Substitutions in a Minibinder for an Oscillibacter C-GCAxxG-C-C Family Protein

The surface covered by this binder is a patchwork of helices, loops and the C-terminal tail of a C-GCAxxG-C-C family protein from Oscillibacter. It offers hydrophobic side chains, charged groups and exposed backbone to two helices of a 90-residue minibinder. All structures and binding outcomes here are computed, and none is measured.

Target sequence: MTRAEKADVLRRRDYNCAQCVLAAFGDLTGLPEETALAIAGGLGGGIGGSQAEACGALSGAVLALSLLYPHTGENDLAAKRLVYERAAELRRRFAERFGCVRCGELLARPPAPADRQAADRLQSRRICAVFIVEAVALLEGLLREEGLCP

Starting binder: DVAETRVKIARTMLRRLREAARAGDVEEFRRKAELYLYQAKLYVRLLRRAVAAEPSPENRRRLRELERIYRRLKRIARRFFREHPHAASQ

Computed backbone of the complex, before any changes:
């Protein structure tokens, strides 16, 4: 089962976008599924369903990325820079792919025909299913470029 | 199995750092060396903790391999920066 398929299985079980994406990377992060779901629970719907802030799929990918480029040492400026650079790049790719990053803006736009078709293939009336799968793919691509994803 | 996945990633990091050294791109080498030394050190630390908490022959073997890869990454970085002293100051 691919990470995108795992994220989509979780989506079908009514977990939010951030939960789906973070939990899909357990094989790389070592984060237990229950812990991933608990940590990411409030980030869905642009934080607490407000739609005001970052897409949950992007937020979940940033959480996974943070575990893969960890900054846990006091005054570790190199670790801080590394995770910031990678998170900023992931955000940039997400924005390039979808035109924006905020939940409400993403949902207010009519979906591109290709994205509607992708949601249909995922058997989802909600375009968020596409954001989930694409956030997984974007993070995998970034990690593979660095040699950090098999 | 996270430990096995990290061993595979460490092998890839070693191969790619050697490739970067041969290519001679100082900025790219510096970037990869910084990343890979950090990641390898982390993997060793995490597996040491896991082995201490629940020893197994399989994970002890994996730990020895990760430690060997980390030492090799350090040697590659030291040699490269010796051959390119200006790069070590950046």
């Amino acid at each position: 089962m691919t990470r995108a398929e795992k994220a989509d299985v979780l989506r079908r079980r009514d977990y939010n976008c951030a939960q789906c994406v973070l939990a899909a990377f357990g094989d790389l992060t070592g984060l237990p599924e229950e812990t991933a779901l608990a940590i990411a629970g409030g980030l869905g719907g642009g934080i607490g369903g407000s739609q005001a802030e970052a897409c949950g799929a992007l937020s979940g990918a940033v959480l996974a990325l943070s575990l893969l480029y960890p900054h846990t040492g006091e005054n570790d400026l190199a670790a801080k820079r590394l995770v910031y650079e990678r998170a900023a790049e992931l955000r940039r790719r997400f924005a390039e792919r979808f035109g924006c990053v905020r939940c409400g803006e993403l949902l207010a736009r009519p979906p591109a025909p290709a994205d509607r078709q992708a949601a249909d293939r995922l058997q989802s009336r909600r375009i968020c299913a596409v954001f989930i799968v694409e956030a997984v793919a974007l993070l995998e691509g970034l990690l593979r470029e660095e040699g950090l994803c098999p | 199995d996270v430990a096995e996945t990290r061993v595979k990633i460490a092998r890839t990091m070693l191969r790619r750092l050697r490739e970067a050294a041969r290519a001679g791109d100082v900025e790219e080498f510096r970037r990869k060396a910084e990343l890979y030394l950090y990641q390898a050190k982390l993997y060793v630390r995490l597996l040491r903790r896991a082995v201490a908490a629940e020893p197994s022959p399989e994970n002890r073997r994996r730990l020895r391999e990760l430690e060997r890869i980390y030492r090799r990454l350090k040697r590659i970085a030291r040699r490269f920066f010796r051959e390119h002293p200006h790069a070590a100051s950046q």

Each variant is made from the best design so far, called the parent, and compared with it.

1. The complex formed by the target and the binder bearing Glu34→Gln and Gln39→Glu is likely far looser than the parent complex. In the parent, both residues lie on helix 2: Glu34 forms a salt bridge with target Arg81, while Gln39 hydrogen-bonds to the backbone of target Leu68 and packs against target Leu148. The variant has no reliable binding position. Neutralizing the salt bridge and placing a charge beside a leucine are both plausible causes.

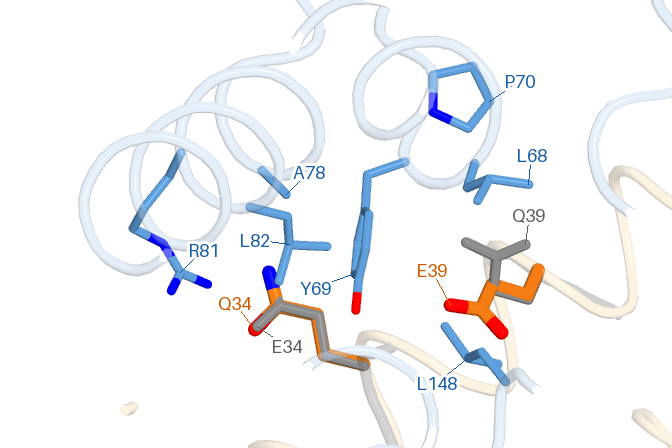
Glu34→Gln and Gln39→Glu laid onto the parent's pose near target Leu68, Arg81 and Leu148, with old side chains gray, new ones orange and target residues blue. Throughout, dashed lines are the polar contacts of just the one model drawn; only those that persist from model to model count as bonds in the text.

2. Arg16→Lys, on helix 1, gives a binder predicted to be looser than the parent. Arginine hydrogen-bonds to the backbone of target Arg144 and Glu145, whereas lysine only rests against target Glu146 and Gly147. Since the charge is conserved, the loss probably reflects the reach and multiple donors of the guanidinium group. A new contact between binder Val2 and target Asp27 does not compensate.

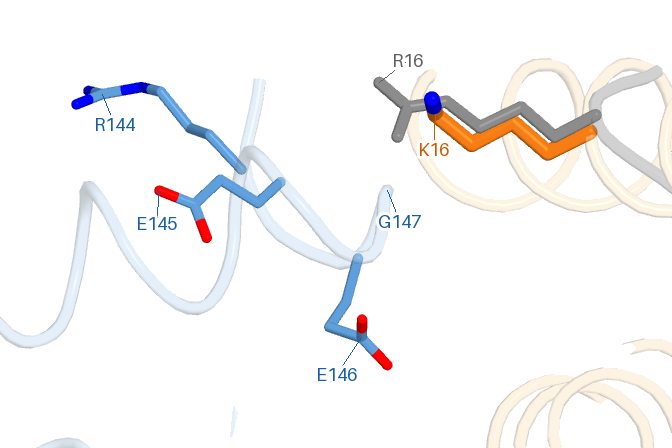
Arg16→Lys beside target Arg144, Glu145, Glu146 and Gly147.

3. For Arg31→Lys, on helix 2, the prediction is an improvement on the parent. The salt bridge to target Glu146 disappears, and lysine makes no lasting contact. Meanwhile binder Tyr38 stops packing on target Pro70, hydrogen-bonds to target Asp76 and packs against target Ala78 and Leu82. This rearrangement may outweigh the salt bridge, since exposed ion pairs often contribute little. The variant becomes the parent.

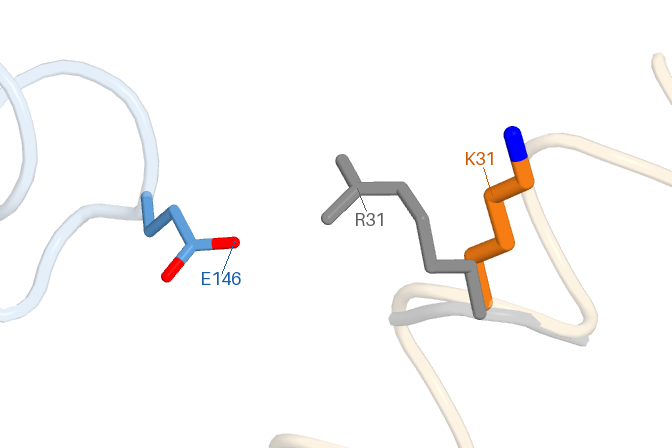
Arg31→Lys near target Glu146.

4. With Leu42→His, computed affinity increases relative to the parent. Both side chains pack from helix 2 against target Pro70, but a flat imidazole ring may suit the proline ring better. Nearby, binder Tyr38 hydrogen-bonds to the Pro70 backbone, as in the starting design, and leaves target Ala78. His42 is carried forward.

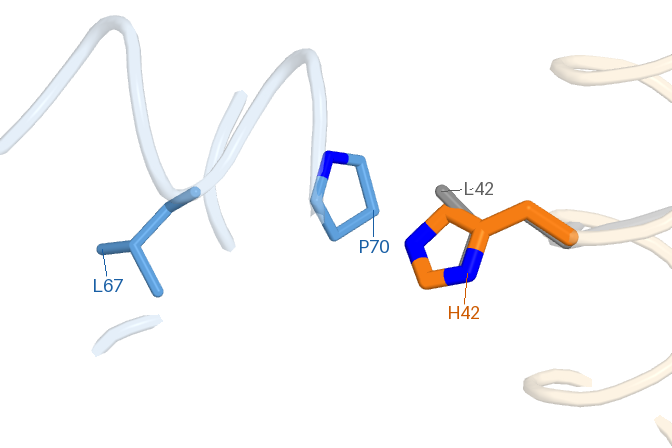
Leu42→His beside target Leu67 and Pro70.

5. The variant combining Glu34→Tyr and Tyr36→Phe, set against the parent, is expected to be a much weaker binder. Tyrosine cannot reproduce the salt bridge from binder Glu34 to target Arg81, and phenylalanine lacks the hydroxyl with which binder Tyr36 can hydrogen-bond to the backbone of target Glu146. No dependable arrangement of the complex emerges, and either loss could be responsible.

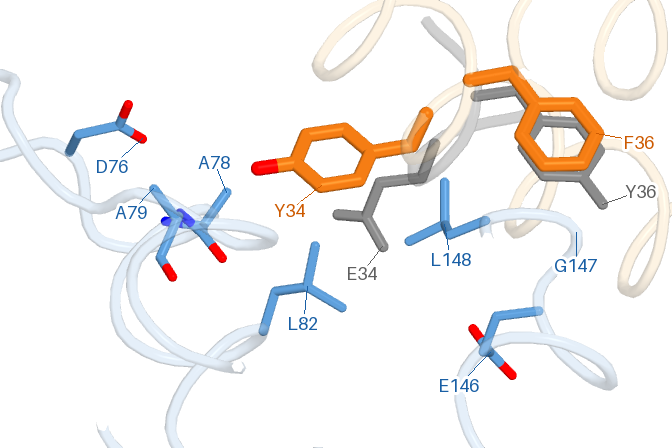
Glu34→Tyr and Tyr36→Phe, with target Ala78, Leu82, Glu146 and Leu148.

6. The complex bearing Ile9→Met is likely much looser than the parent complex. From helix 1, isoleucine packs against both Leu148 and Pro150 in the target's tail. Methionine keeps only Leu148, and binder Arg16 loses its packing on target Gly147. The compact, branched isoleucine may hold the tail in a way that a flexible, unbranched chain cannot.

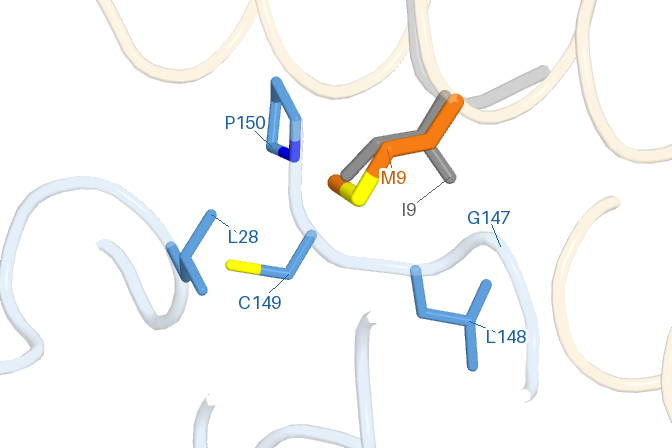
Ile9→Met beside target Leu148, Cys149 and Pro150.

7. Gln39→Ile yields a binder predicted to be about as tight as the parent. The hydrogen bond to the backbone of target Leu68 is lost, and isoleucine only grazes Leu68, Tyr69 and Leu148 on the target. Binder Tyr38 regains its packing on target Pro70, so gains and losses may roughly cancel. The parent keeps Gln39.

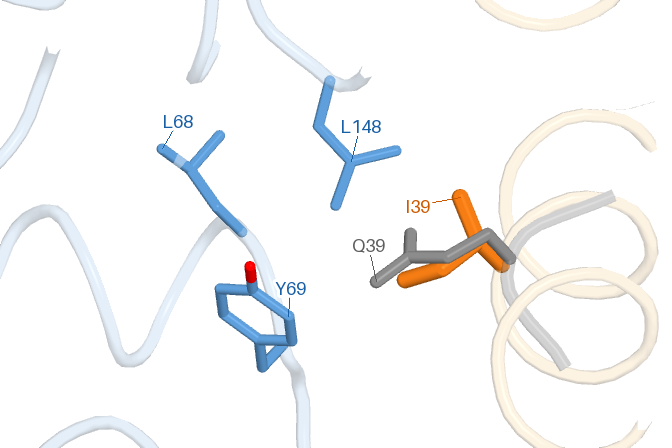
Gln39→Ile among target Leu68, Tyr69 and Leu148.

8. For Tyr36→His, the prediction is a large regression from the parent. The modelled binder no longer settles convincingly on the target. Histidine is also aromatic and can donate a hydrogen bond, but it is shorter and may fail to reach the backbone of target Glu146 from helix 2. As a lone substitution, it shows how sensitive position 36 is.

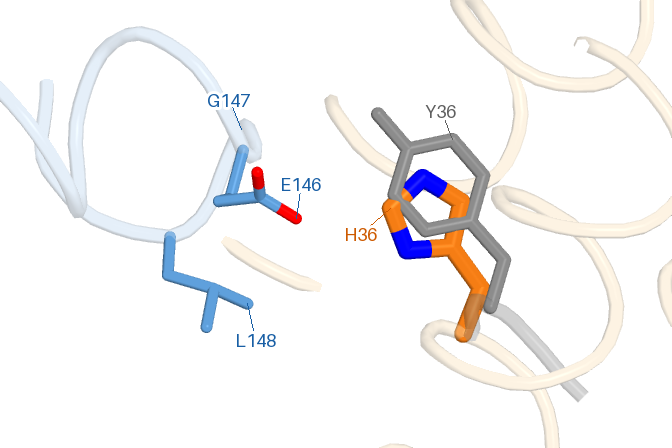
Tyr36→His near target Glu146, Gly147 and Leu148.

9. With Tyr38→Met and His42→Val, computed affinity falls far below that of the parent. In the parent, Tyr38 hydrogen-bonds to the backbone of target Pro70 and packs against target Ala79 and Leu82, while His42 lies against Pro70. The variant's placement is too uncertain to assign contacts. Removing both rings probably undermines this patch, though their separate roles cannot be distinguished.

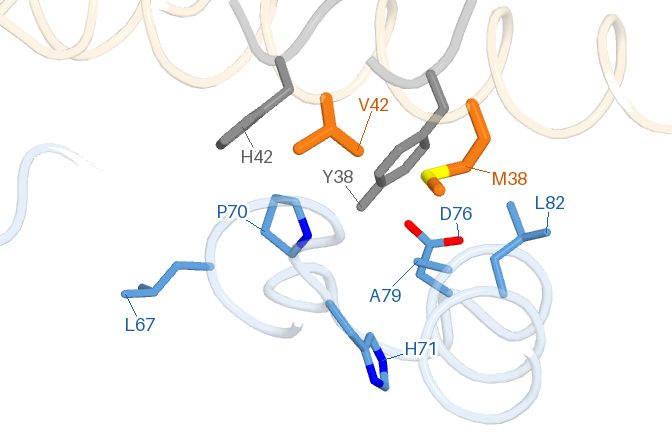
Tyr38→Met and His42→Val, with target Pro70, Ala79 and Leu82.

10. The variant combining Met13→Leu and Tyr38→His is expected to bind about as well as the parent. His38 preserves tyrosine's hydrogen bond to target Pro70 and its packing on target Ala79 and Leu82. Leu13, on helix 1, keeps target Leu148 and adds Gly147, and binder Glu34 gains target Leu82. However, binder Thr12 leaves Gly147, and binder Tyr36 loses its hydrogen bond to target Glu146. The changes appear to balance, and neither substitution is kept.

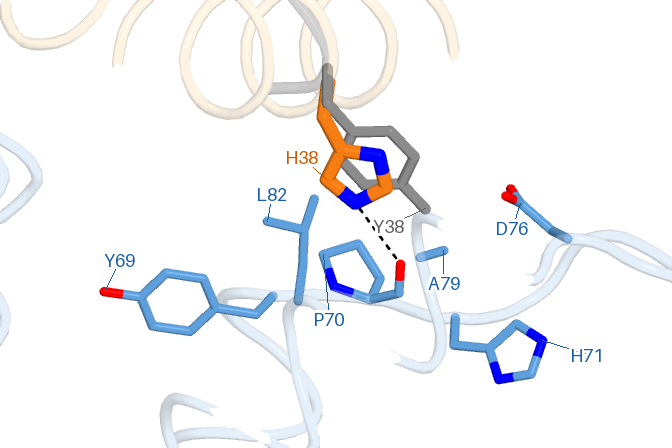
Tyr38→His near target Pro70, Ala79 and Leu82.

11. The complex bearing Arg6→Asn and Tyr36→Thr is likely far looser than the parent complex. Both substitutions shorten side chains that hydrogen-bond to target backbone, Arg6 at Thr29 and Tyr36 at Glu146. No credible binding position remains. Given the sensitivity of position 36, that change could suffice, leaving the importance of Arg6 unresolved.

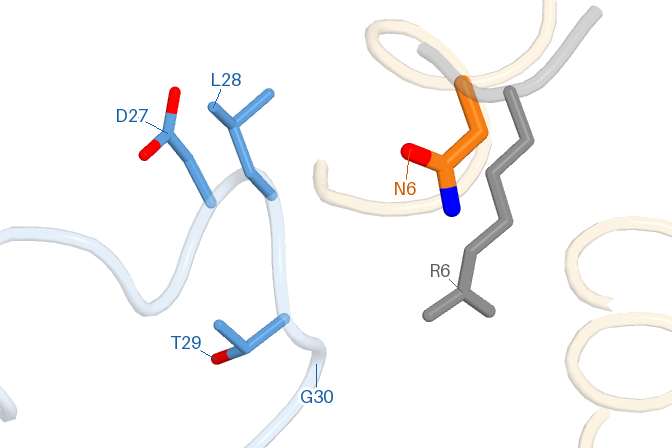
Arg6→Asn near target Asp27, Leu28, Thr29 and Gly30.

12. Gln39→Val produces a binder predicted to be looser than the parent. Valine packs against target Leu148 but gives up the hydrogen bond to target Leu68. New contacts from binder Glu34 to target Leu82 and from binder Tyr38 to target Pro70 do not make up the difference. Isoleucine loses the same bond without penalty, so valine may simply be too small.

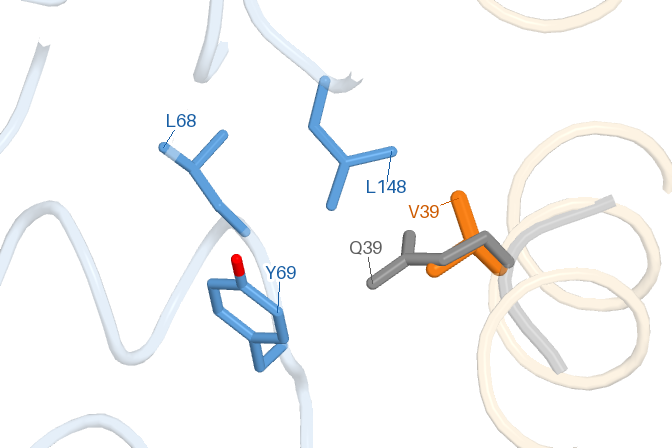
Gln39→Val among target Leu68, Tyr69 and Leu148.

13. For Thr5→Ser with Arg16→Lys, the prediction is a regression from the parent. Thr5, on helix 1, packs against target Pro150, whereas serine, a methyl group smaller, only brushes Pro150 and target Asp27. Lys16 again lacks the hydrogen bonds to target Arg144 and Glu145, although binder Tyr36 gains packing on target Glu146. Lys16 is unfavorable alone, so no separate cost can be assigned to serine.

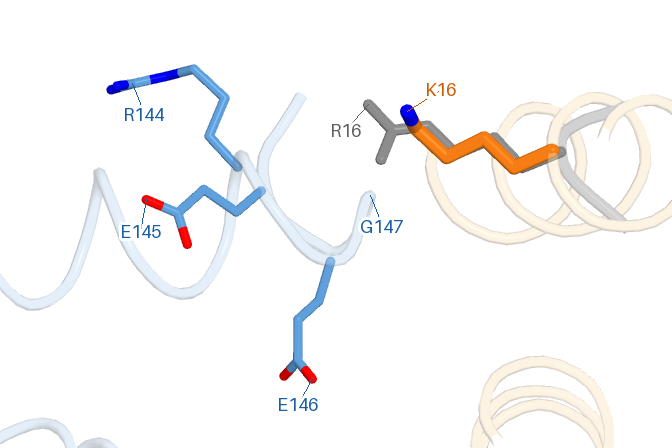
Arg16→Lys with target Arg144, Glu145, Glu146 and Gly147.

14. With Lys8→Glu and Tyr38→His, computed affinity rises relative to the parent. Lys8, on helix 1, has no persistent target contact, and glutamate only skims target Pro150. His38 again preserves the interactions with target Pro70, Ala79 and Leu82, while binder Glu34 gains packing on Leu82. Histidine brings no net gain when paired with Leu13, so the charge reversal may contribute here, but neither substitution is tested alone. Both are carried forward.

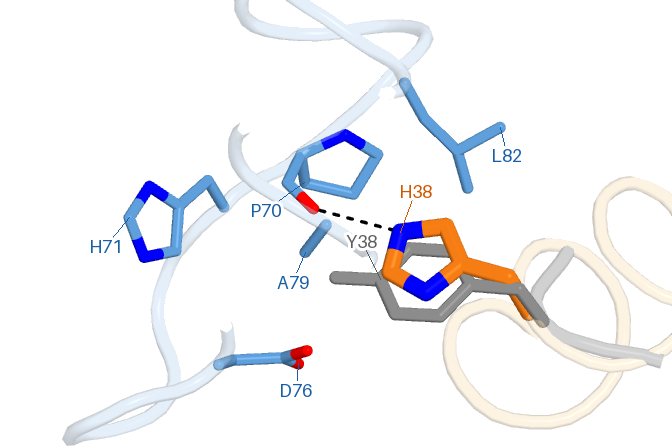
Tyr38→His beside target Pro70, Asp76, Ala79 and Leu82.

15. The Glu27→Lys variant, set against the parent, is expected to be an equivalent binder. Neither side chain at this helix 2 position engages the target steadily, which probably explains why reversing the charge matters so little. Binder Glu34 loses its packing on target Leu82 without evident cost. The parent is unchanged.

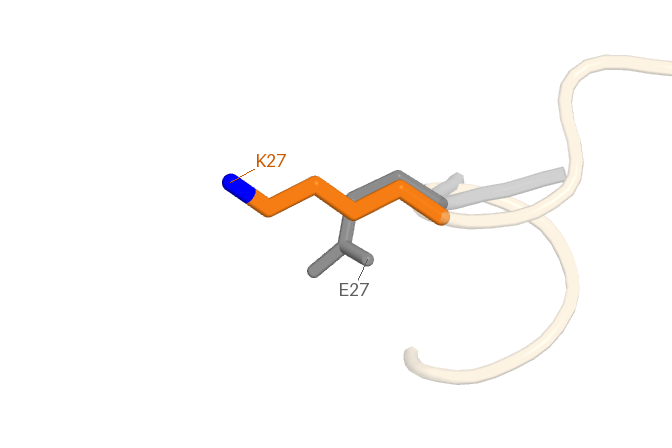
Glu27→Lys, with no target residue close enough to be drawn.

16. The complex bearing Ala3→Tyr and Gln39→Ile is likely tighter than the parent complex. Position 3, on helix 1, makes no sustained target contact before or after. Ile39 packs against target Leu148 and gives up the hydrogen bond to target Leu68, while binder Leu35 gains target Arg86 and binder His38 gains packing on target Pro70. Closer seating of helix 2 may explain the improvement, but Ile39 alone is neutral in an earlier parent, so neither substitution can take the credit. Both are carried forward.

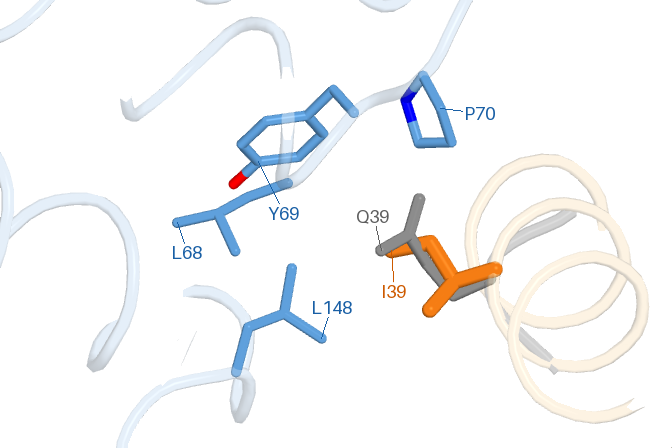
Gln39→Ile near target Leu68, Tyr69, Pro70 and Leu148.

17. Thr5→Lys together with Ile9→Leu gives a binder predicted to be far looser than the parent. Both positions lose target Pro150. Leu9 keeps target Leu148, while Lys5 lies along target Asp27 to Gly30 and hydrogen-bonds to the Asp27 backbone. The binder shifts, and helix 2 gains contacts with target Tyr69, Ala78 and Leu148. On helix 1, however, Arg6 and Arg16 lose hydrogen bonds to target Thr29 and Arg144, respectively, and Thr12 leaves target Gly147. As with Met9, a poorer fit to the tail is a plausible cause.

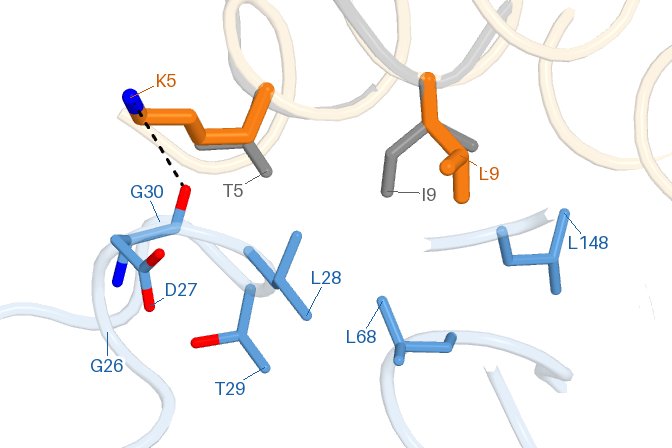
Thr5→Lys and Ile9→Leu, with the parent laid onto the new pose near target Asp27 to Gly30 and Leu148.

18. For Leu35→Glu with His42→Leu, the prediction is a severe regression from the parent. Leu35, on helix 2, sits among target Tyr69, Leu82, Arg86 and Glu146, and His42 packs against target Pro70. The variant finds no trustworthy position on the target. Because earlier designs dock with Leu42, suspicion falls mainly on Glu35, which would put a carboxylate in a packed site near another glutamate.

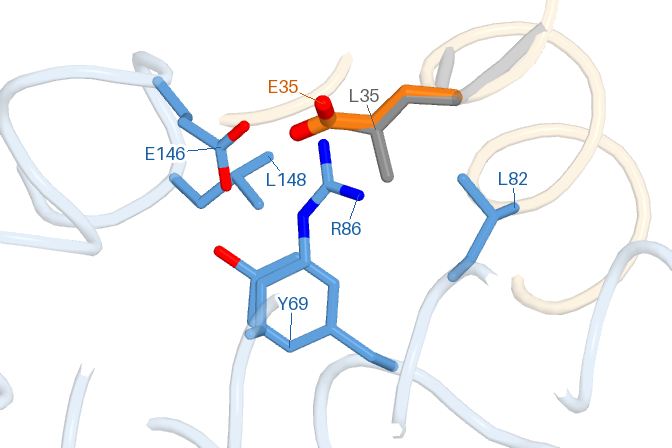
Leu35→Glu laid onto the parent's pose, among target Tyr69, Leu82, Arg86 and Glu146.

19. With His86→Glu, computed affinity roughly matches that of the parent. The residue lies in a loop near the binder's C-terminus, and neither side chain stays in contact with the target, so the added charge probably has little to act on. The substitution is not kept.

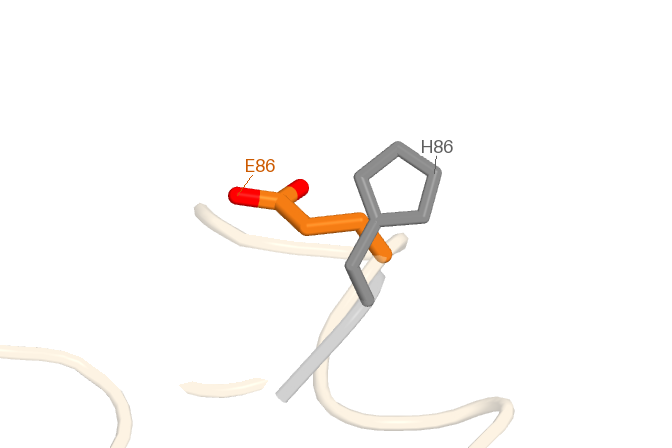
His86→Glu, with no target residue near enough to be shown.

The best design is variant 16, which is predicted to bind far better than the starting design and has a confidently modelled interface. It carries Ala3→Tyr, Lys8→Glu, Arg31→Lys, Tyr38→His, Gln39→Ile and Leu42→His.

Final binder: DVYETRVEIARTMLRRLREAARAGDVEEFRKKAELYLHIAKHYVRLLRRAVAAEPSPENRRRLRELERIYRRLKRIARRFFREHPHAASQ

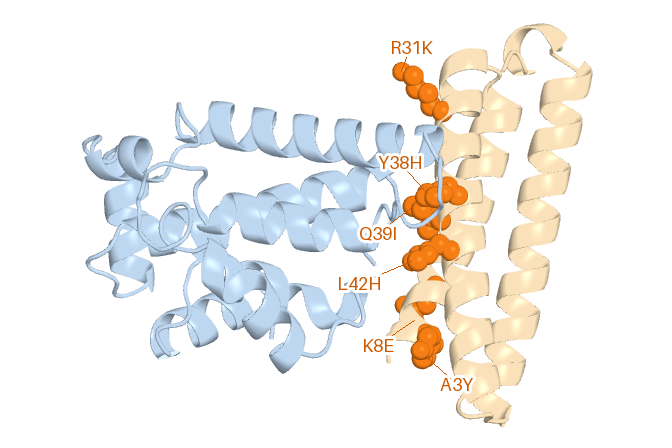
The final complex, with the target pale blue, the binder pale orange and side chains that differ from the start as orange spheres.

Around the target's tail, the predictions favor fitted hydrophobic packing flanked by long hydrogen-bond donors. Binder Ile9 spans target Leu148 and Pro150, supported by binder Thr5 and Met13. Binder Arg16 and Tyr36 reach the backbone of target Arg144 to Glu146. Methionine at 9, lysine at 16 and histidine at 36 are each disfavored, despite resembling the residues they replace.

Along the rest of helix 2, the predictions favor rings near target Pro70, with histidine at 42 and histidine or tyrosine at 38. Position 39 accepts glutamine or isoleucine better than valine, and position 31 does better with lysine than with a salt-bridging arginine. Leu35 and the Glu34 salt bridge to target Arg81 appear worth preserving, though that evidence comes only from paired substitutions. Binder Arg6 and Arg45 hydrogen-bond to target Thr29 and Thr72, respectively, but neither is tested alone. Acidic side chains are best avoided at the packed positions 35 and 39, whereas positions 27 and 86, away from the target, tolerate the charge changes tried.